Biochemist: The surface our binder covers is made of the N-terminal loops and neighbouring strands of a bacterial KTSC domain-containing protein. The binder is a nanobody, numbered sequentially along its chain.

The target sequence is: MQPYGNRSGISGVVAYEIGEDFVRAQFDGGETYRYSKKGVGARHLAELKRLAKLGEGLSTYISQHPEVRHGYDRDDPPG

The starting nanobody is: DVQLVESGGGLVQPGGSLRLSCAASESLYGIKVMAWYRQGPGEQRELVAVILRSGTPYYADSVKGRFTISRDNAKNMVYLLMSNLRPEDTAVYYCNRNNRGPWGQGTQVTVSS

In silico complex, binder last:
């Protein structure tokens, strides 16, 4: 995983991984969530990838889009 | 606010090694994420590595395999062991609580033949 830039200084996201059809985010409590094209759709996945690389707005985007917040993969293997 | 003091910088030849230290003014047990940053001449400050309270580290691609971040929560210390240094690693290095709160003075690392 790559370290998340946290440009705001207040995000709980600490690291991310970008795959072909997913984004994985790790939070500062240790939790990891995977957002796949199947779970959140292509449009949301593209924006999640963009925000992860940017280092700002990722957790805000997730919280503001319930279909993303609830669309994470439940069968994600430990990273 | 956590006060942070960086040290251990210096002048080193390409391929050399340095160990940077960061002393925190309070216990690191209460700090979920510590990080190292660097700022080269005329550049924006960039994230180099993070380390969680558990000791789990993550590295920027530019330093992965060459740098090792560690933390000693009991001693309130964060470290950056830098190996195989290159001229592009030349920068002022800062530790910080994941881009939060006050910044220290930093420590200069210069890699030059």
């Amino acid at each position: 995983m790559q370290p998340y830039g946290n440009r705001s200084g207040i995000s709980g996201v600490v690291a991310y991984e970008i795959g072909e059809d997913f984004v994985r985010a790790q939070f500062d409590g240790g939790e990891t969530y995977r957002y796949s094209k199947k779970g959140v759709g292509a449009r949301h996945l593209a924006e999640l990838k963009r925000l992860a690389k940017l280092g700002e707005g990722l957790s805000t985007y997730i919280s503001q889009h319930p279909e993303v917040r609830h669309g994470y993969d439940r069968d994600d293997p430990p990273g | 606010d956590v006060q942070l003091v960086e040290s251990g910088g210096g002048l080193v030849q390409p391929g050399g090694s340095l160990r940077l230290s960061c002393a925190a003014s309070e216990s690191l047990y209460g700090i979920k994420v510590m990080a190292w940053y660097r700022q080269g001449p005329g550049e924006q400050r960039e994230l180099v590595a993070v380390i969680l309270r558990s000791g789990t580290p993550y590295y920027a691609d530019s330093v992965k395999g060459r740098f090792t971040i560690s933390r000693d929560n009991a001693k309130n210390m964060v470290y950056l062991l830098m190996s195989n240094l290159r001229p592009e690693d030349t920068a002022v290095y800062y530790c910080n609580r994941n881009n939060r709160g006050p910044w220290g003075q930093g420590t200069q690392v210069t890699v030059s033949s």

How do the two fit together?

Structural biologist: All structures and outcomes here come from computation, and none from measurement. The nanobody's CDR3 follows the target's loop from N6 to G9. CDR1 meets the target's V14 and D28, while CDR2 and nearby framework residues cover the target's first few residues, V14, A15 and Q26. Each round is compared with the running best, initially the starting design.

Biochemist: The opening round is L52F, in CDR2. What happens?

Structural biologist: The predicted effect is strongly negative. Leucine rests against the target's V14, whereas the phenylalanine variant cannot be placed reliably. Both are hydrophobic, so the rigid ring may be the wrong shape for this spot.

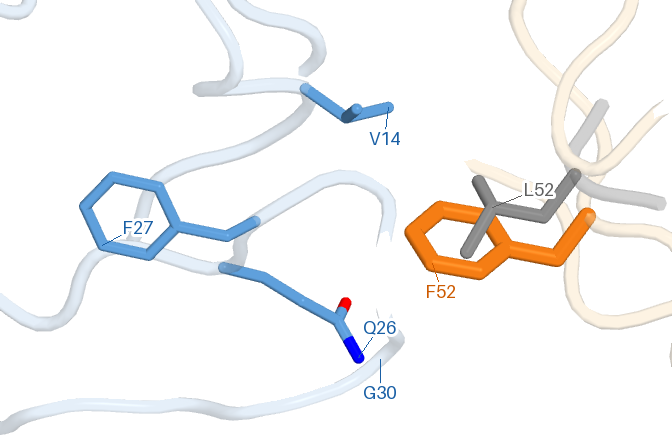
L52F near the target's V14, Q26 and F27, with the old side chain gray, the new one orange and target residues blue. In every panel, a dashed line is a polar contact in that particular model; the text follows the consensus of the predictions, so the two can differ.

Biochemist: What about N98K, in CDR3?

Structural biologist: It ranks worse. The asparagine lies against the target's N6 and hydrogen-bonds to it through its own backbone. Lysine has the same backbone, yet the binding mode becomes uncertain, which suggests that a long, charged side chain fits poorly here.

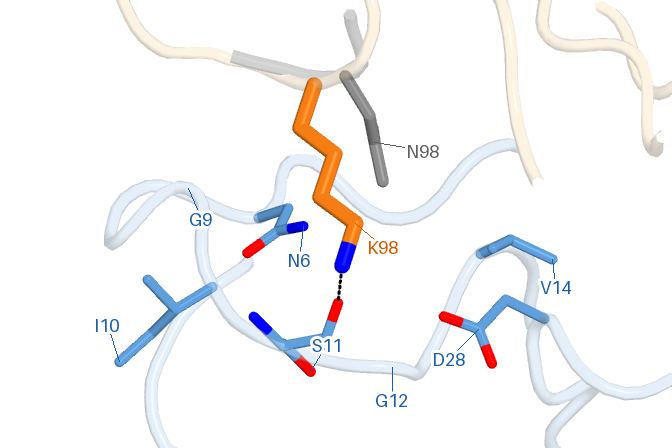
N98K with the target's N6, G9 and V14.

Biochemist: And Y58W, in CDR2?

Structural biologist: The modelled interface deteriorates sharply. The tyrosine spans the target's M1, P3, A15 and Q26, and hydrogen-bonds to Q26. Tryptophan is bulkier and lacks the hydroxyl, either of which might explain why no dependable complex emerges.

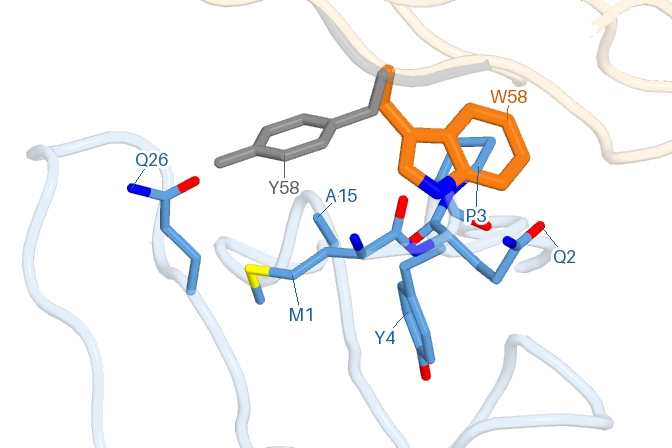
Y58W laid onto the earlier design's pose, beside the target's M1, P3, A15 and Q26.

Biochemist: How does Y58E fare?

Structural biologist: It scores far below the running best, with no trustworthy arrangement of the two chains. Glutamate can accept hydrogen bonds, but putting a charge where tyrosine covers the target's nonpolar P3 and A15 is probably costly.

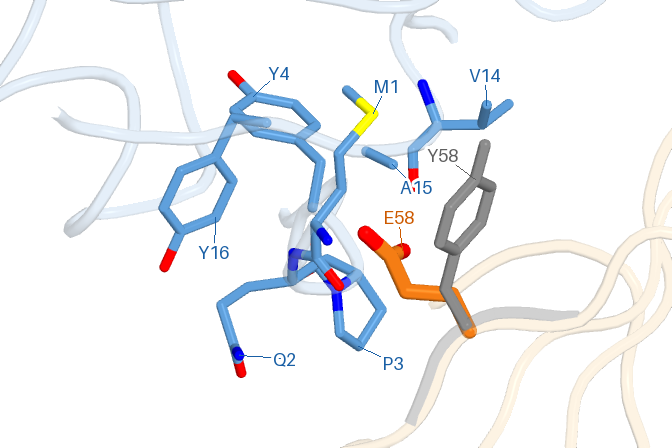
Y58E superimposed on the earlier design's pose, near the target's M1, P3 and A15.

Biochemist: And Y58L?

Structural biologist: That is predicted to be highly deleterious, and the placement is again uncertain. Leucine offers hydrophobic surface but cannot replace tyrosine's hydrogen bond to the target's Q26, so nonpolar contact alone seems insufficient.

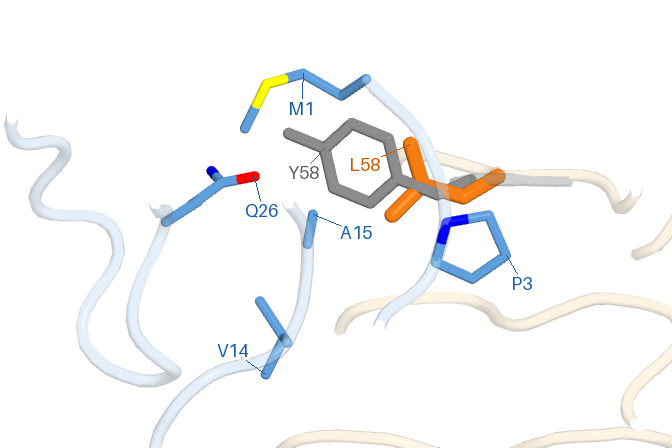
Y58L among the target's P3, A15 and Q26.

Biochemist: What does K32N do in CDR1?

Structural biologist: It ranks much worse. Lysine lies against the target's D28 and forms a salt bridge with it. Asparagine is shorter and neutral, and leaves the complex poorly defined. Lost reach or lost charge could be responsible.

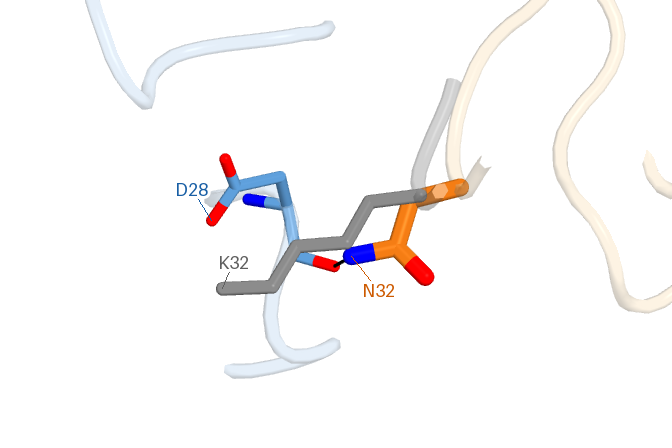
K32N opposite the target's D28.

Biochemist: Back in CDR3, what comes of R100L?

Structural biologist: The predicted effect is heavily negative. Arginine leans on the target's G9 and hydrogen-bonds to its backbone, while the leucine variant finds no convincing position. Glycine offers little besides polar backbone, which presumably suits arginine better than a purely hydrophobic side chain.

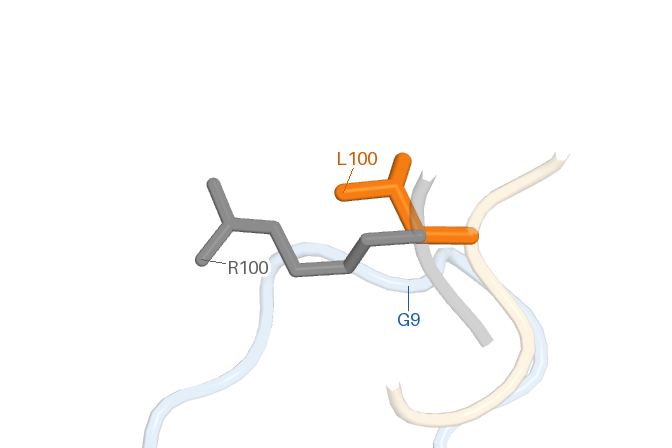
R100L beside the target's G9.

Biochemist: And Y59F, in CDR2?

Structural biologist: It is predicted to be neutral. Tyrosine only grazes the target's Q2 and P3, and phenylalanine skims those and M1, so the hydroxyl appears to contribute little. The starting design remains the running best.

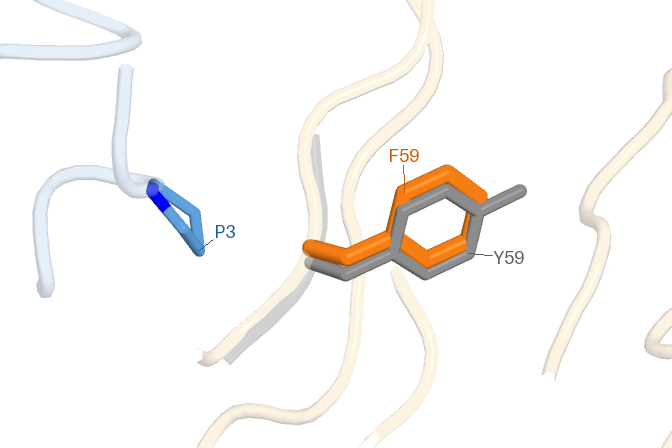
Y59F near the target's P3.

Biochemist: How about V33Y, in CDR1?

Structural biologist: The modelled interface deteriorates badly. The compact valine sits against the target's V14, and with tyrosine the docking becomes unreliable. I infer that there is too little room for a large ring.

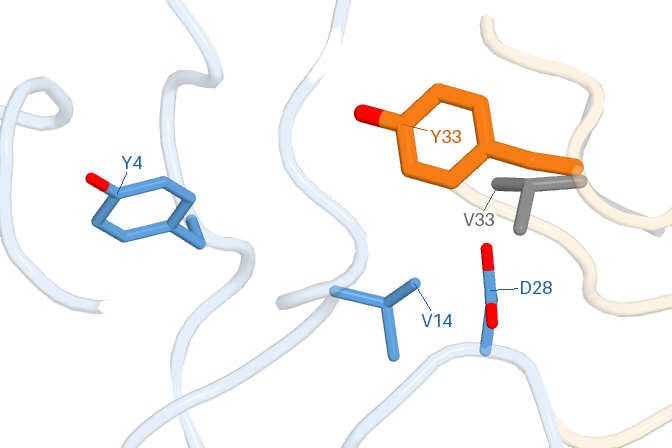
V33Y overlaid on the earlier design's pose, with the target's Y4, V14 and D28.

Biochemist: What does N98H do?

Structural biologist: It ranks better and becomes the running best. Histidine keeps asparagine's interactions with the target's N6, adds a hydrogen bond to the backbone of Y4 and reaches V14. Its small polar ring apparently serves both the loop backbone and the hydrophobic strand. Elsewhere, the nanobody's V50 gains contact with V14, while its R100 loses the hydrogen bond to G9, so that particular bond looks dispensable.

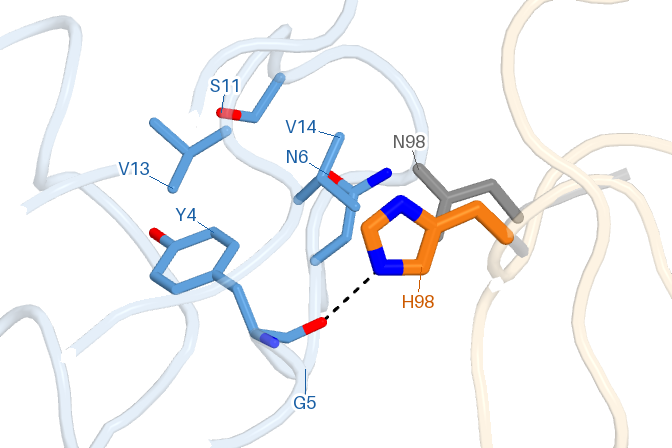
N98H with the target's Y4, N6 and V14.

Biochemist: The next round combines Y59L+N99H, in CDR2 and CDR3. What is the result?

Structural biologist: The pair scores below the running best. Position 59 stays peripheral. Asparagine 99 hydrogen-bonds to the backbone of the target's N6 and R7; histidine lies against both but bonds only to R7. The nanobody's D61 also settles against the target's Q2, and its V50 leaves V14. The missing N6 bond is a plausible cause, but the substitutions cannot be separated.

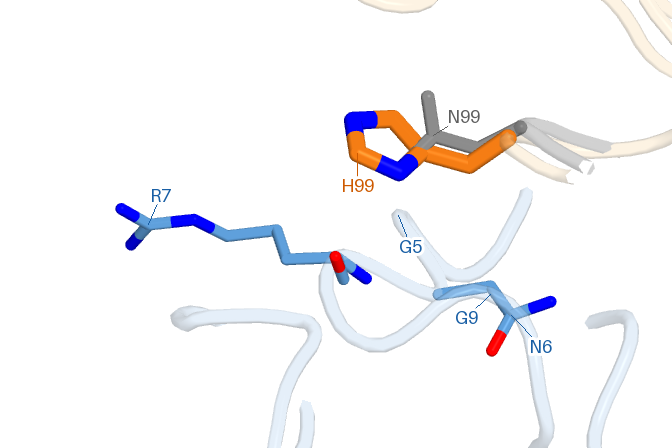
N99H along the target's G5, N6 and R7.

Biochemist: And Y58N?

Structural biologist: The modelled interface improves, so it joins N98H in the running best. Asparagine retains tyrosine's hydrogen bond to the target's Q26 and its contact with A15, but gives up M1, and the nanobody's V50 loses touch with V14. A neutral side chain that can bond to Q26 without tryptophan's bulk would fit the pattern at this position, though the earlier variants lacked H98. The contacts do not explain why asparagine should outdo tyrosine.

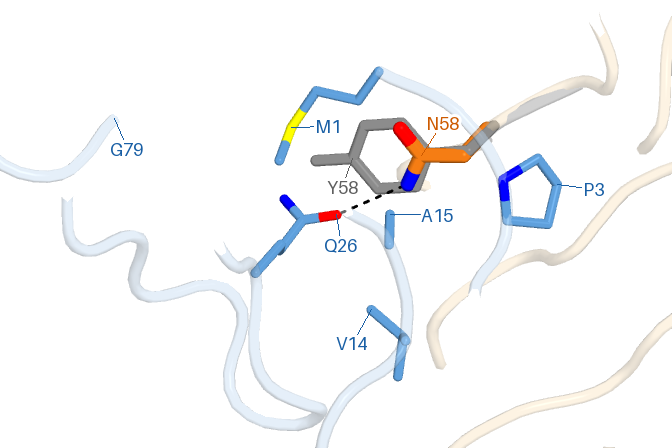
Y58N near the target's P3, A15 and Q26.

Biochemist: What happens with N58F+H98R?

Structural biologist: Together they rank far worse, and the complex is too uncertain to interpret. Phenylalanine cannot supply asparagine's hydrogen bond to the target's Q26. Arginine replaces the ring that fits among Y4, N6 and V14 with a long, charged chain, recalling lysine there. Either or both could be at fault.

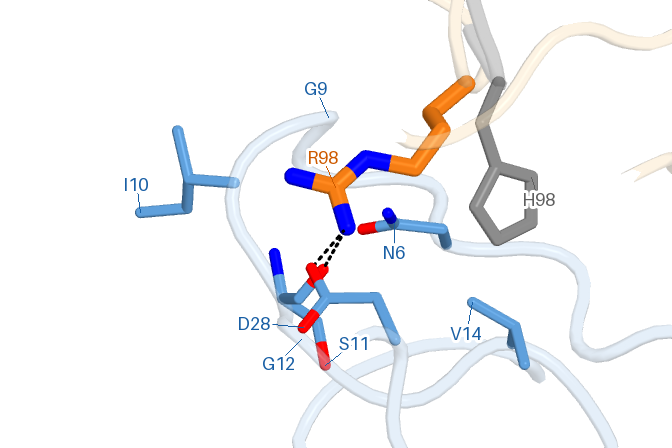
H98R with the target's N6, V14 and D28.

Biochemist: How does K32I compare?

Structural biologist: It is predicted to be strongly deleterious. Isoleucine still contacts the target's D28, as lysine does, and the running best no longer shows the initial salt bridge, so the contacts do not account for the drop. Since both replacements at this position remove a positive charge, a looser attraction to D28 may matter.

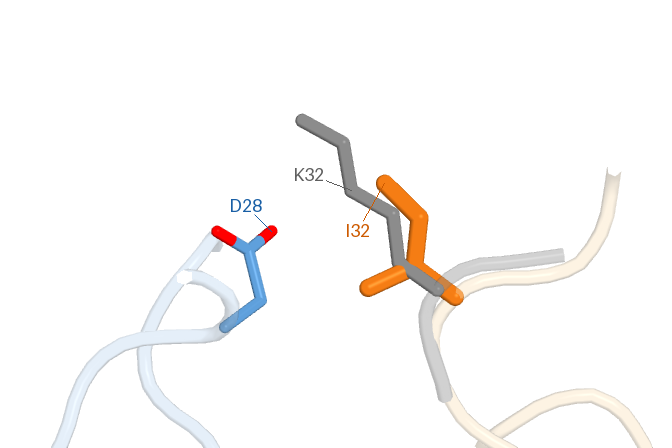
K32I facing the target's D28.

Biochemist: And L52R?

Structural biologist: It scores well below the running best. Leucine now touches both V14 and D28 of the target. Arginine could in principle pair with D28, but the model cannot settle on a binding mode. Taken with phenylalanine, this suggests a space suited to a modest aliphatic side chain.

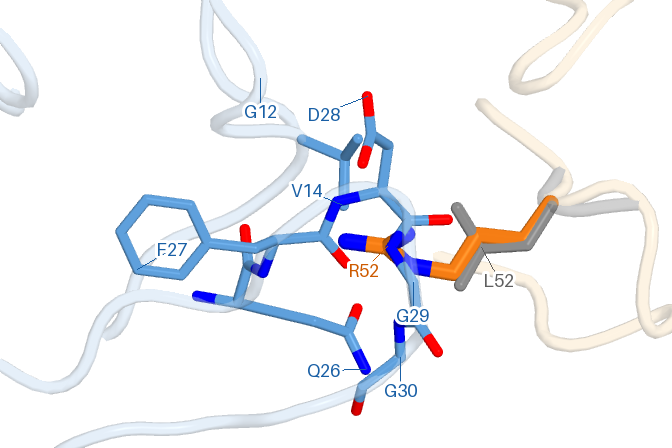
L52R placed on the earlier design's pose, near the target's V14 and D28.

Biochemist: What about T56S+Y59V, both in CDR2?

Structural biologist: The predicted effect is positive, and both are carried forward. Serine, like threonine, only brushes the target's Q26. Valine remains at the fringe of M1 and P3, without tyrosine's slight contact with Q2. These marginal contacts do not explain the gain, and neither substitution can be credited alone.

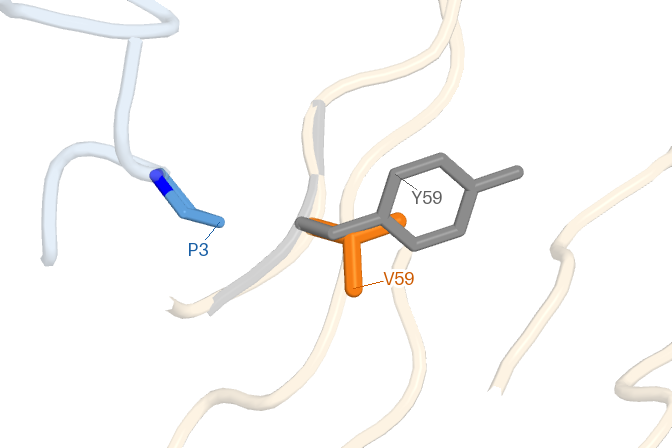
Y59V beside the target's P3.

Biochemist: How does N99T do?

Structural biologist: It ranks worse. Asparagine's hydrogen bonds to the backbone of the target's N6 and R7 disappear, leaving threonine with only a glancing contact at G9. Threonine is polar too, but probably lacks the reach and geometry of the amide.

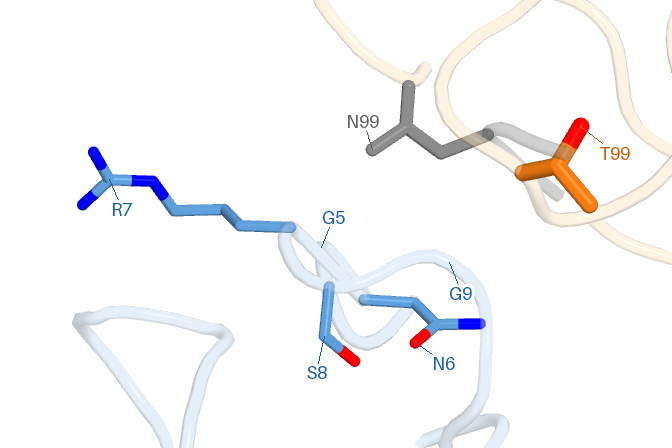
N99T alongside the target's N6, R7 and G9.

Biochemist: And V33T?

Structural biologist: The modelled interface deteriorates. Valine contacts the target's V14 and D28, whereas threonine keeps only V14. The two are nearly the same shape, so swapping a methyl for a hydroxyl probably makes a poorer match for the hydrophobic V14.

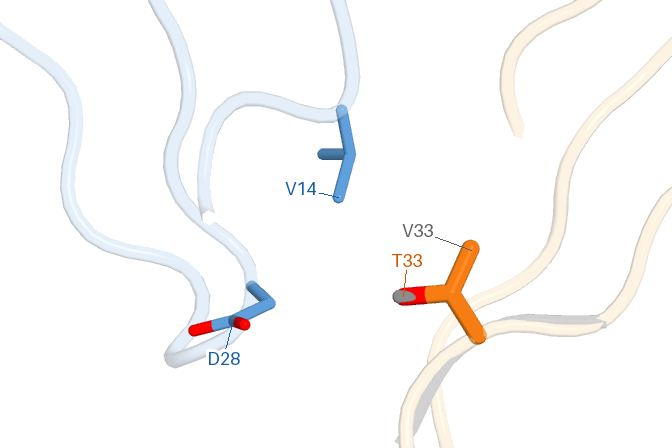
V33T with the target's V14 and D28.

Biochemist: What is the effect of H98N?

Structural biologist: This reversion scores below the running best. Asparagine preserves the interactions with the target's N6 but loses the hydrogen bond to Y4 and the contact with V14. That mirrors the forward substitution and supports histidine's contribution in this later background as well.

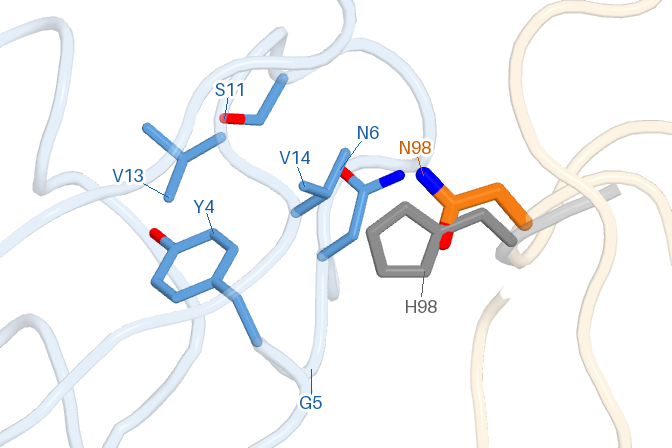
H98N near the target's Y4, N6 and V14.

Biochemist: Which design comes out best overall?

Structural biologist: The one carrying T56S+Y58N+Y59V+N98H. It ranks far better than the start, and its interface is predicted with confidence.

Its sequence is: DVQLVESGGGLVQPGGSLRLSCAASESLYGIKVMAWYRQGPGEQRELVAVILRSGSPNVADSVKGRFTISRDNAKNMVYLLMSNLRPEDTAVYYCNRHNRGPWGQGTQVTVSS

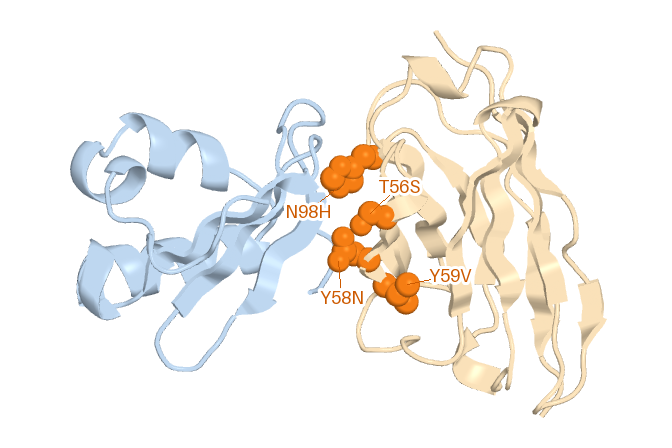
The whole final complex, with the target pale blue, the nanobody pale orange and side chains that differ from the start as orange spheres.

Biochemist: So what does this target want from a binder?

Structural biologist: The predictions favor polar partners for its exposed loop backbone. The nanobody's H98 bonds to the target's Y4 and N6 while touching V14, N99 bonds to N6 and R7, and R100 has regained its bond to G9.

Around the target's V14 they favor compact aliphatic side chains, the nanobody's V33 and L52, with a positive K32 beside the target's D28. Position 58 does best with a neutral hydrogen-bonding partner for the target's Q26, asparagine ahead of tyrosine. The nanobody's L47 and V50 cover the target's P3 and its D61 bonds to Q2, though none of those is varied here. Positions 56 and 59 are peripheral, with serine and valine favored as a pair.

The predictions argue against large rings at 33 and 52, threonine at 33 or 99, arginine at 52, lysine at 98, and tryptophan, glutamate or leucine at 58. They also disfavor trading the positive side chains at 32 and 100 for neutral ones.